# Designing a minibinder for a flavodoxin-like protein

The target is a flavodoxin-like domain-containing protein from Actinomycetota.

Target sequence: MKGLVVYYSKYGNGKIIAEAIASGLRETGHDIAVSDVGEKDTGPDFDFIVVGSPTRAGRMMGSVKRFIGRELKQAAWKGKKFIAFGTGFRPKGSGKFDQMGAKSAEKVYDAIRKAGLEPMMEAQKFFVKDMQGPLEEGEQERAVELGRSVGRLIRTG

Starting binder sequence: GSKKLTRRERREIRRLIRQMRRLAERGKAVASPEVQALVAQAEAVGKRNETMQNALAEMQMSKNLKNAADFLADVVDEIAREQQ

This is the structural model for those sequences.
């Protein structure tokens, strides 16, 4: 299948995750384009999309929100499959902030679903050690394995 | 619900962020009393704005004051953009 991975990343964490997911998908035989949301030369003919955003104050980045509202609401995308992911702090307790950990994933998921696409899975969360990173150990590898798992699923499906 | 930040409130929070950056240049940690006093002032100014409160809570997780201050500046700018 042909897939698009779109991300925003100021400090590189989201790019690492996007490229890792793409790597796993390519390993299973899919043609994957990876694009920064600011360079979104998306073309019209993808079978599915992966969209990711860092979490900022419990929200997705405005650039990602505008991409979803402007591009994914177009008829060419209606009914196509998607994966949403977000980066942020790992929840560590039950406080208000812990409810916000990597919450952009859920915001991206909700926005894309409202745009008329169908989710492949629950919103995916990847965790950072600090504001500008790095990713927690194992998160890049977990993103590669996500891509492999999805790629096997859509190949048989 | 959450209330918009006024121009005066955004200006005051930006002033507090500049002070956090100066403290970062002097090697102060996020947890230091001087920084926490600035955080408390920012919390008071943005009391009714949920995004600002969430951002101030989130920055407490950082061990790098410069990164935390830059994060808060980005949030204030995003709030202003959304309120235009």
């Amino acid at each position: 299948m042909k897939g698009l991975v779109v991300y925003y990343s100021k400090y590189g964490n989201g790019k690492i995750i996007a490229e890792a997911i793409a790597s796993g998908l390519r390993e299973t035989g899919h043609d994957i384009a990876v694009s920064d949301v600011g360079e979104k030369d998306t073309g019209p003919d993808f079978d599915f999309i992966v969209v990711g955003s860092p979490t900022r104050a419990g929200r997705m980045m405005g650039s990602v929100k505008r991409f979803i509202g402007r591009e994914l609401k177009q008829a060419a995308w209606k009914g196509k499959k998607f994966i949403a992911f977000g980066t942020g702090f790992r929840p560590k307790g039950s406080g208000k902030f812990d409810q916000m950990g990597a919450k952009s994933a859920e915001k991206v998921y909700d926005a894309i679903r409202k745009a008329g696409l169908e989710p492949m899975m629950e919103a995916q969360k990847f965790f950072v050690k600090d504001m500008q990173g790095p990713l927690e150990e194992g998160e890049q590898e977990r993103a590669v394995e996500l891509g492999r798992s999805v790629g096997r699923l859509i190949r048989t499906g | 619900g959450s209330k918009k930040l006024t121009r005066r409130e955004r200006r005051e929070i930006r002033r507090l962020i500049r002070q956090m950056r100066r403290l970062a240049e002097r090697g102060k940690a996020v947890a230091s009393p001087e920084v926490q006093a600035l955080v408390a002032q920012a919390e008071a100014v943005g009391k009714r704005n949920e995004t600002m409160q969430n951002a101030l809570a989130e920055m407490q997780m950082s061990k790098n004051l410069k990164n935390a201050a830059d994060f808060l500046a980005d949030v204030v700018d995003e709030i202003a953009r959304e309120q235009q």

All structures and binding outcomes here are computer predictions, not measurements.

## In and around helix 4

Does the binder mutation R81Y enhance interface affinity, harm it or leave it alone?

Result: Predicted affinity is about the same. R81, on helix 4, has no lasting contact with the target, while the tyrosine lies against target R66 and hydrogen bonds to it. Binder N67 also picks up target M131. These additions bring no clear benefit, so the starting binder remains the working design.

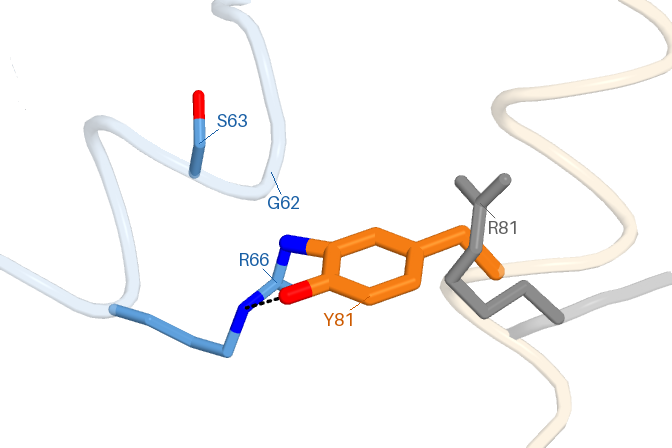
R81Y near target G62, S63 and R66, with the old side chain gray, the new one orange and target residues blue. Here and below, any dashes link polar atoms that lie close in one sampled model; some don't hold up in repeat predictions, and the text doesn't count them.

Which direction does binding move with K63Q and A68D together?

Result: Downward, in the prediction. Binder K63, in the loop before helix 4, hydrogen bonds to target D130 through its backbone, and binder A68 grazes target M131. The variant cannot be placed reliably. An acid beside that methionine may be unwelcome, but either mutation could be responsible, and both are dropped.

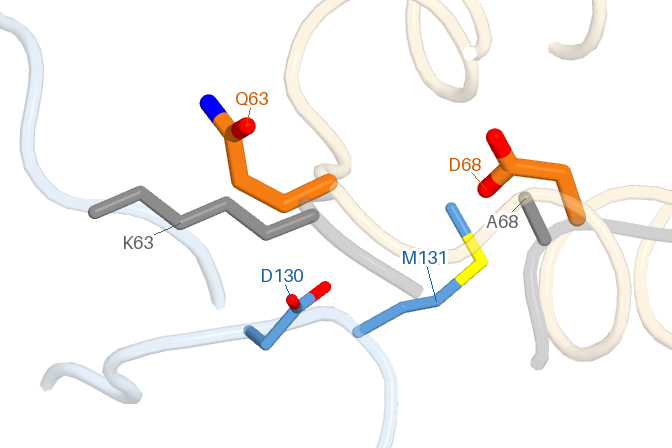
K63Q and A68D with target D130 and M131.

Is the variant with E50R and D74P a downgrade from the working design?

Result: Yes, a predicted downgrade, with no dependable binding pose. Binder E50, on helix 3, makes no steady contact, but binder D74 forms a salt bridge with target K10. Proline removes that charge and may distort helix 4, though the two mutations are not tested separately. Neither is kept.

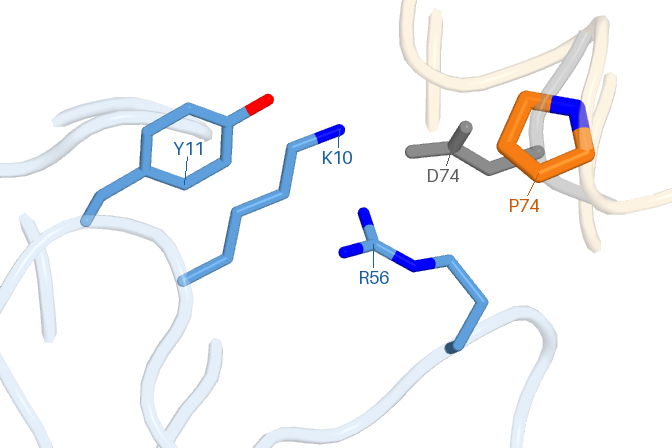
D74P near target K10, Y11 and R56.

## Facing target R56 and M131

How do A55F and F71N together affect the bound state?

Result: The modelled bound state is stabilised. Binder A55 only brushes target A57, whereas F55 reaches from helix 3 to target R56 and M131. Binder F71 covered those same residues from helix 4, and the smaller N71 keeps only M131. Binder R81 also ends up near the like charge of target R66.

The ring may serve this patch better from helix 3, but the credit belongs to the pair. Both mutations enter the working design.

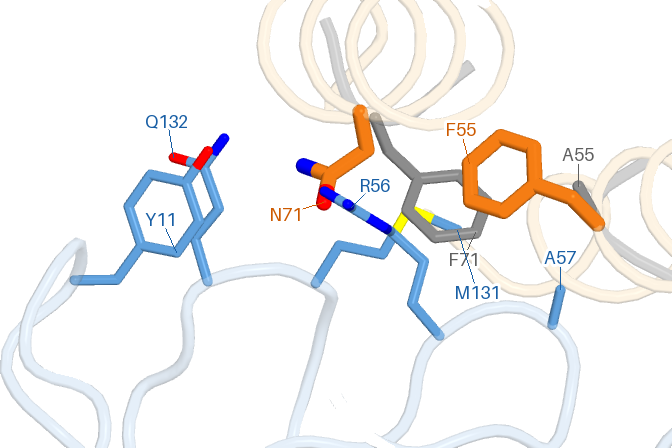
A55F and F71N among target Y11, R56, A57, M131 and Q132.

Gain, loss or no change from F55L?

Result: A predicted loss. Leucine gives up the ring's contacts with target R56 and M131 and rests on target A57 instead. Binder N71 gains a hydrogen bond to R56, which does not make up the difference. The patch seems to need phenylalanine's reach and flat face, so F55 stays.

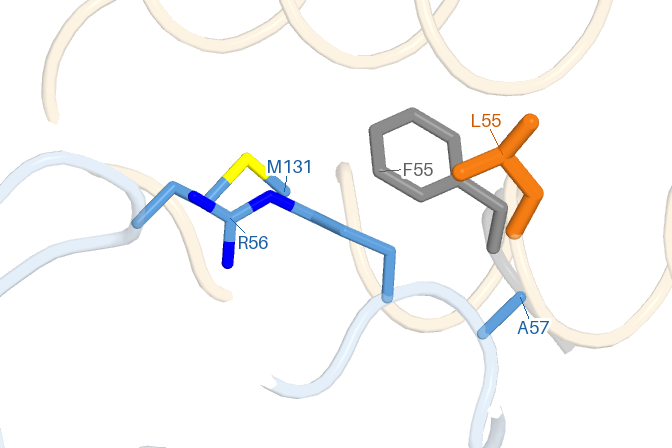
F55L beside target R56, A57 and M131.

## The edges near target R59 and Q132

Could E82W strengthen binding?

Result: No, it is predicted to weaken binding sharply. Binder E82, near the end of helix 4, forms a salt bridge with target R59, and with tryptophan no convincing complex emerges. Leaving that arginine without an acidic partner, adding bulk, or both could explain it. E82 is retained.

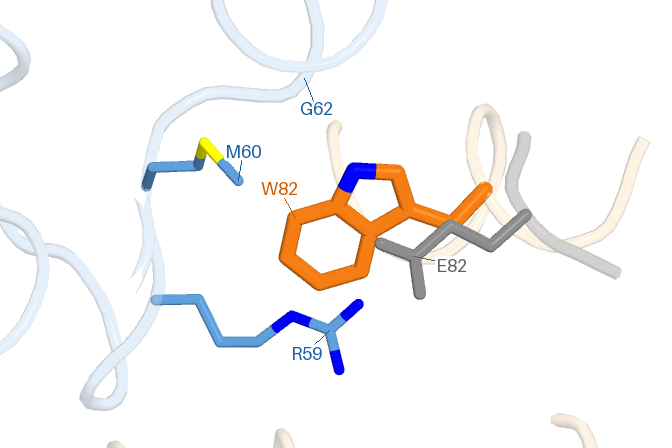
E82W near target R59, M60 and G62.

Is D70V enhancing, neutral or detrimental for affinity?

Result: Neutral, as modelled. Binder D70, on helix 4, has no regular partner on the target, and valine only skims target Q132. The position appears too peripheral for this swap to matter, and the working design keeps D70.

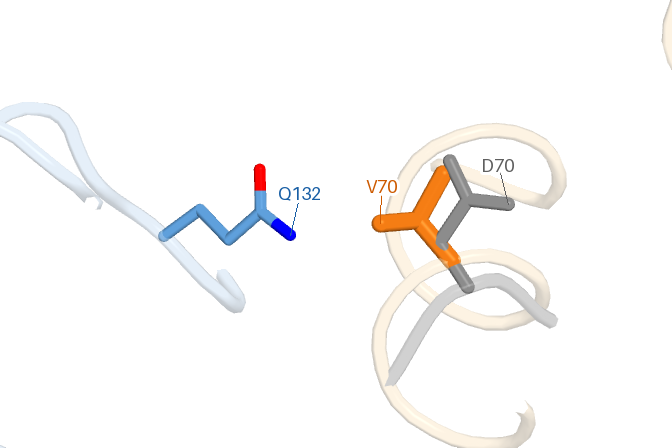
D70V next to target Q132.

Which way does N54D move binding?

Result: Predicted binding moves upward. Binder N54, on helix 3, sits against target A57 and M100 and hydrogen bonds to target K96. Aspartate keeps the first two contacts and trades the hydrogen bond for a salt bridge with target R59. Binder T51 now leans on R59 too, while binder E82 loses its bridge to it.

A negative charge of nearly the same shape probably suits this basic patch, and E82's bridge is evidently replaceable. N54D is carried forward.

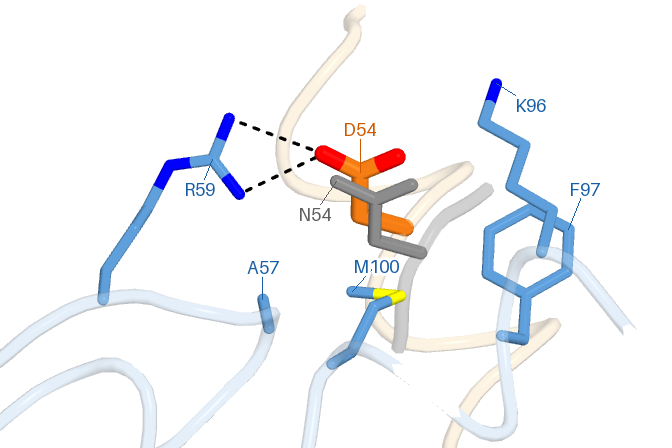
N54D among target A57, R59, K96, F97 and M100.

## Helix 3, the adjoining loop and their neighbours

Should M61V be considered a downgrade?

Result: Yes, a large predicted downgrade. Binder M61, at the end of helix 3, lies against target F89 and F97. Valine still touches both, and binder N64 gains a backbone hydrogen bond to target D130, so the contacts alone do not explain the drop. A short, branched side chain may fit the rings less snugly and is less comfortable in a helix. M61 stays.

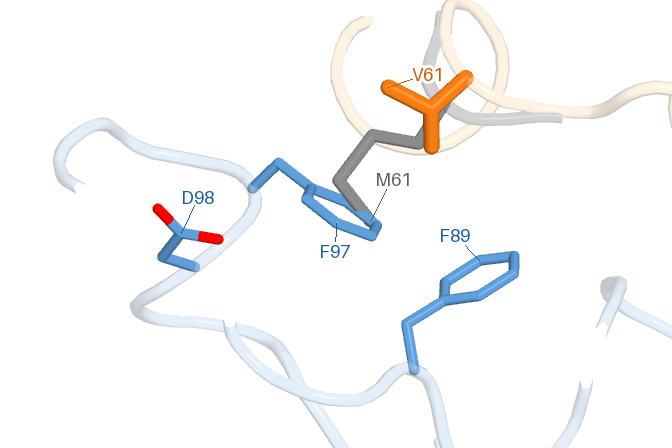
M61V with target F89, F97 and D98.

What does S62F do to the bound state?

Result: The computed bound state is strongly destabilised. Binder S62, in the loop, hydrogen bonds to target D130 and nestles against M131. Phenylalanine touches target F89 and M131 but cannot make that bond. Binder F55 and E58 both lose M131, and E58 also loses target R56, suggesting that the ring pushes its neighbours out of place. The mutation is discarded.

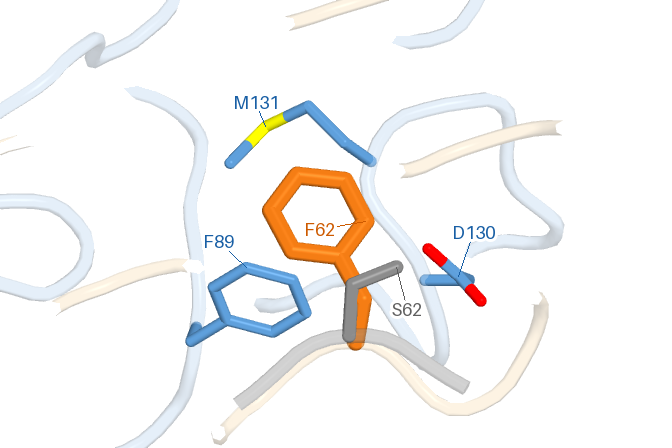
S62F beside target F89, D130 and M131.

Do F55E and V75Q together bring a gain, a loss or no change?

Result: A large predicted loss, with no trustworthy pose. Binder F55 covers target R56 and M131, and binder V75, on helix 4, also rests on R56. Making both polar probably strips away useful nonpolar contact, although their shares cannot be separated. Neither is adopted.

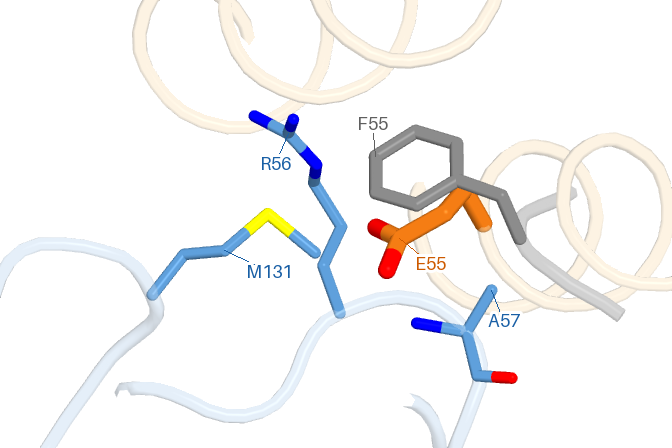
F55E near target R56, A57 and M131, with the variant laid onto the earlier design's pose.

Could S62K boost binding?

Result: No, predicted binding falls steeply. Lysine might in principle pair with target D130, serine's hydrogen bond partner, but the model finds no settled arrangement. Taken with S62F, this suggests that the space beside target D130 and M131 suits a small polar side chain. S62 remains.

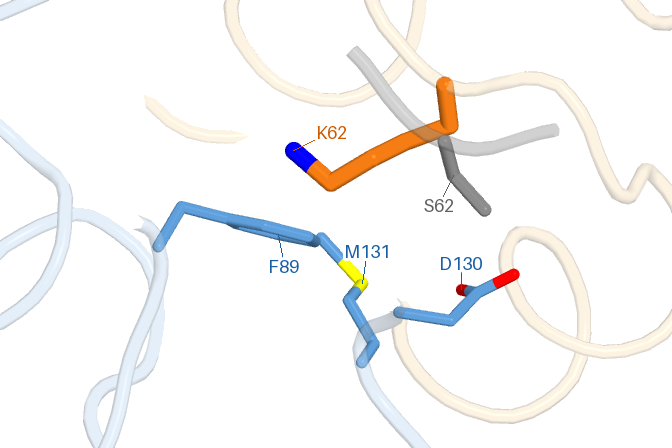
S62K near target F89, D130 and M131.

How should the effect of E58L on affinity be classified?

Result: Strongly detrimental, by prediction. Binder E58, on helix 3, lies along target R56 and M131 and hydrogen bonds to the backbone of target A57. Leucine cannot make that bond, and the variant has no well-defined pose. The glutamate probably acts as a polar anchor, and it stays.

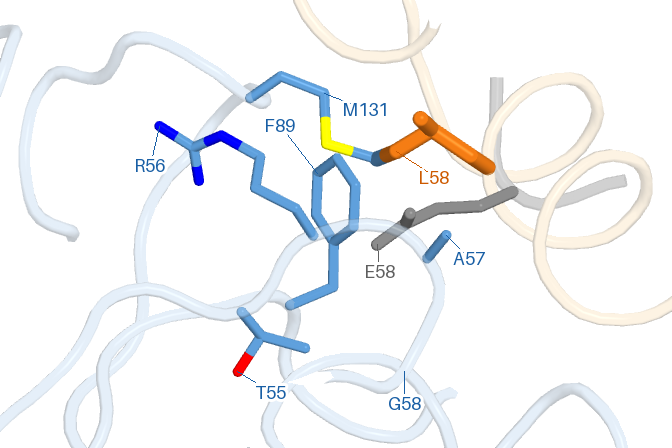
E58L among target T55, R56, A57, G58, F89 and M131.

Where does binding go with E58H and D70A together?

Result: Far downward in the model, which cannot position the binder with confidence. Histidine can hydrogen bond, but lacks the shape and charge that binder E58 presents to the target's A57 backbone. Binder D70 only grazes target Q132 and tolerated valine, so E58H is the likelier cause, though this variant does not prove it. Both are set aside.

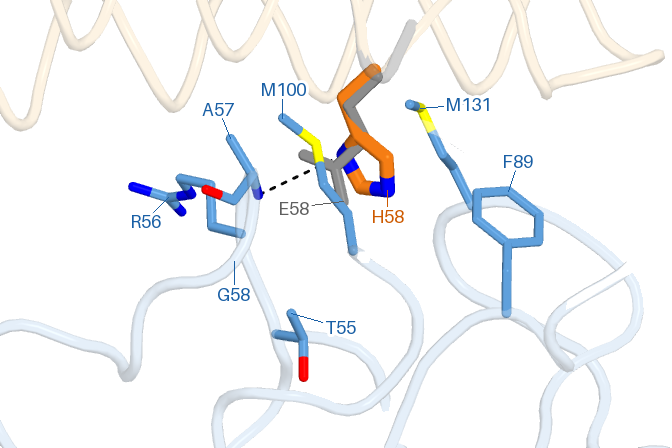
E58H among target T55, R56, A57, G58, F89, M100 and M131.

Is the variant with F55V and D74H a step down from the working design?

Result: Yes, a large predicted step down, and its pose is uncertain. Valine removes the ring that meets target R56 and M131. Histidine replaces binder D74, which by now forms salt bridges with target K10 and R56 and hydrogen bonds to target Y11. Either loss could be costly, and neither mutation is kept.

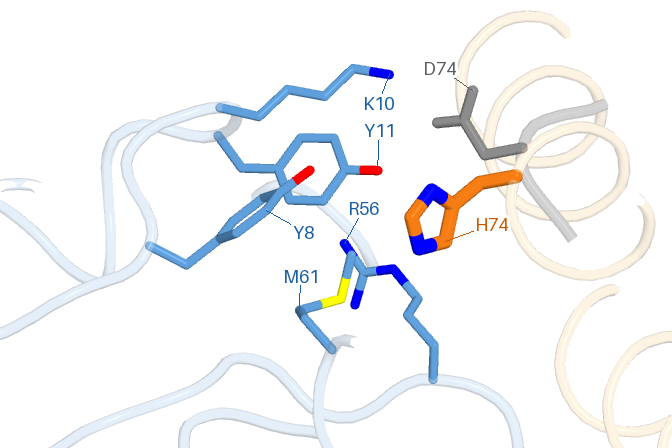
D74H near target Y8, K10, Y11, R56 and M61.

## Beside target Y11 and K96

How does N71Q affect the bound state?

Result: The predicted bound state is essentially unaltered. Binder N71 touches target M131, while the longer glutamine touches target Y11 instead. One contact seems to substitute for the other, and the working design keeps N71.

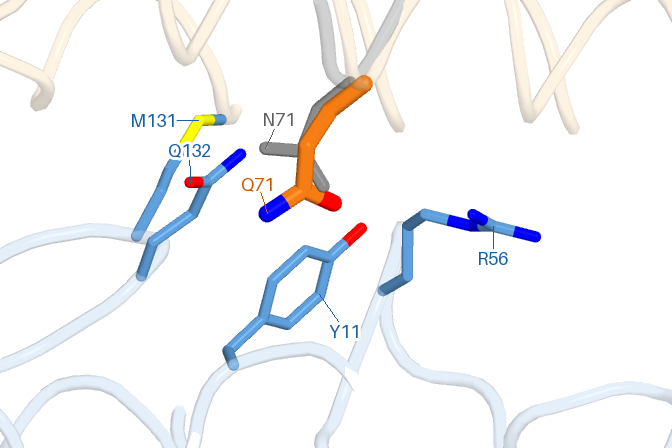
N71Q among target Y11, R56, M131 and Q132.

Gain, loss or no change from N67Y?

Result: A predicted gain. Binder N67, on helix 4, touches target Q132. Tyrosine keeps that contact and extends to target Y11, plausibly adding favourable contact between aromatic rings.

The surroundings shift as well. Binder D54 gains a salt bridge with target K96, and binder N71 settles against target R56 with a hydrogen bond, while binder D74 and V75 let go of R56. N67Y joins the working design.

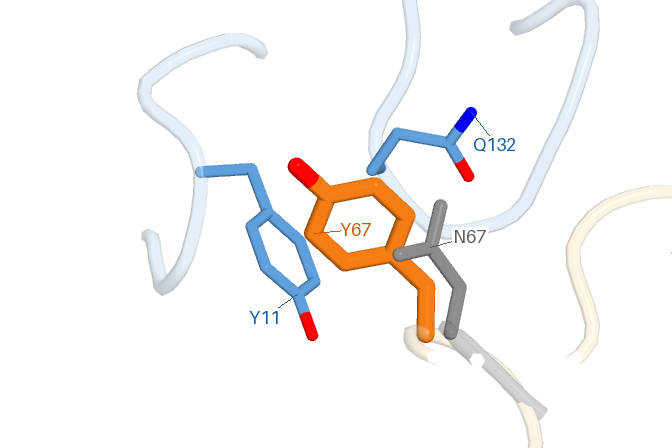
N67Y with target Y11 and Q132.

Could D54R improve binding?

Result: No, it likely reduces binding, according to the model. Arginine still meets target A57 and M100 but forfeits the salt bridges with target R59 and K96. Binder E82 regains R59 without rescuing the variant. Since aspartate outperforms both asparagine and arginine here, charge is probably what counts, and D54 stays.

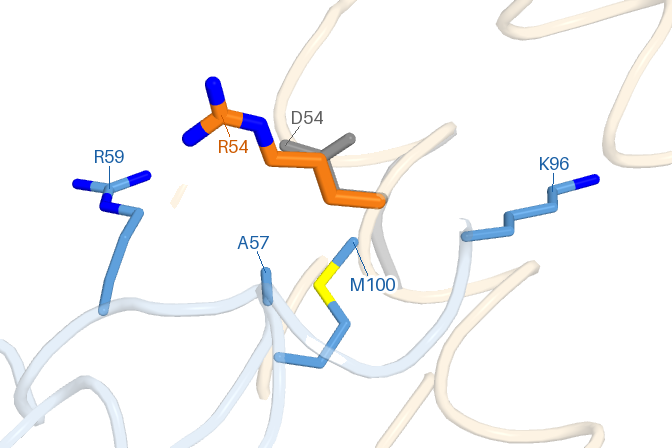
D54R among target A57, R59, K96 and M100.

## What this target wants

The best design carries N54D, A55F, N67Y and F71N. It is predicted to bind far better than the starting binder, with a confidently modelled interface.

Final binder sequence: GSKKLTRRERREIRRLIRQMRRLAERGKAVASPEVQALVAQAEAVGKRNETMQDFLAEMQMSKNLKYAADNLADVVDEIAREQQ

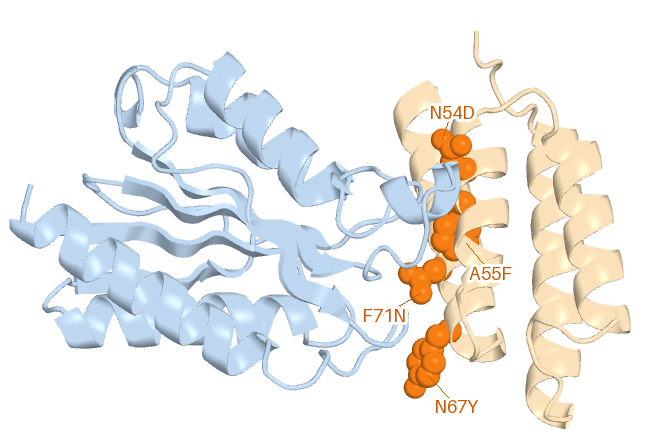
The final complex, with the target pale blue, the binder pale orange and side chains that differ from the start as orange spheres.

On helix 3, the predictions favor an acid at binder position 54, between target R59 and K96, and phenylalanine at 55 against target M131. They favor glutamate at 58, bonded to the target's A57 backbone, and flexible methionine at 61 against target F89 and F97. In the loop, a small serine at 62 and the backbone of 63 hold target D130.

On helix 4, they favor tyrosine at 67, spanning target Y11 and Q132, and an amide at 71 alongside F55. Aspartate at 74, paired with target K10, is worth keeping, although it is only ever changed together with another residue. Binder positions 70 and 81 tolerate the single swaps tried.

The changes to avoid are large side chains at binder position 62, replacement of E58, smaller residues at 55, valine at 61, positive charge at 54 and tryptophan at 82. Overall, the predictions favor close nonpolar contact with the target's methionines and aromatic rings, supported by acids facing its lysines and arginines.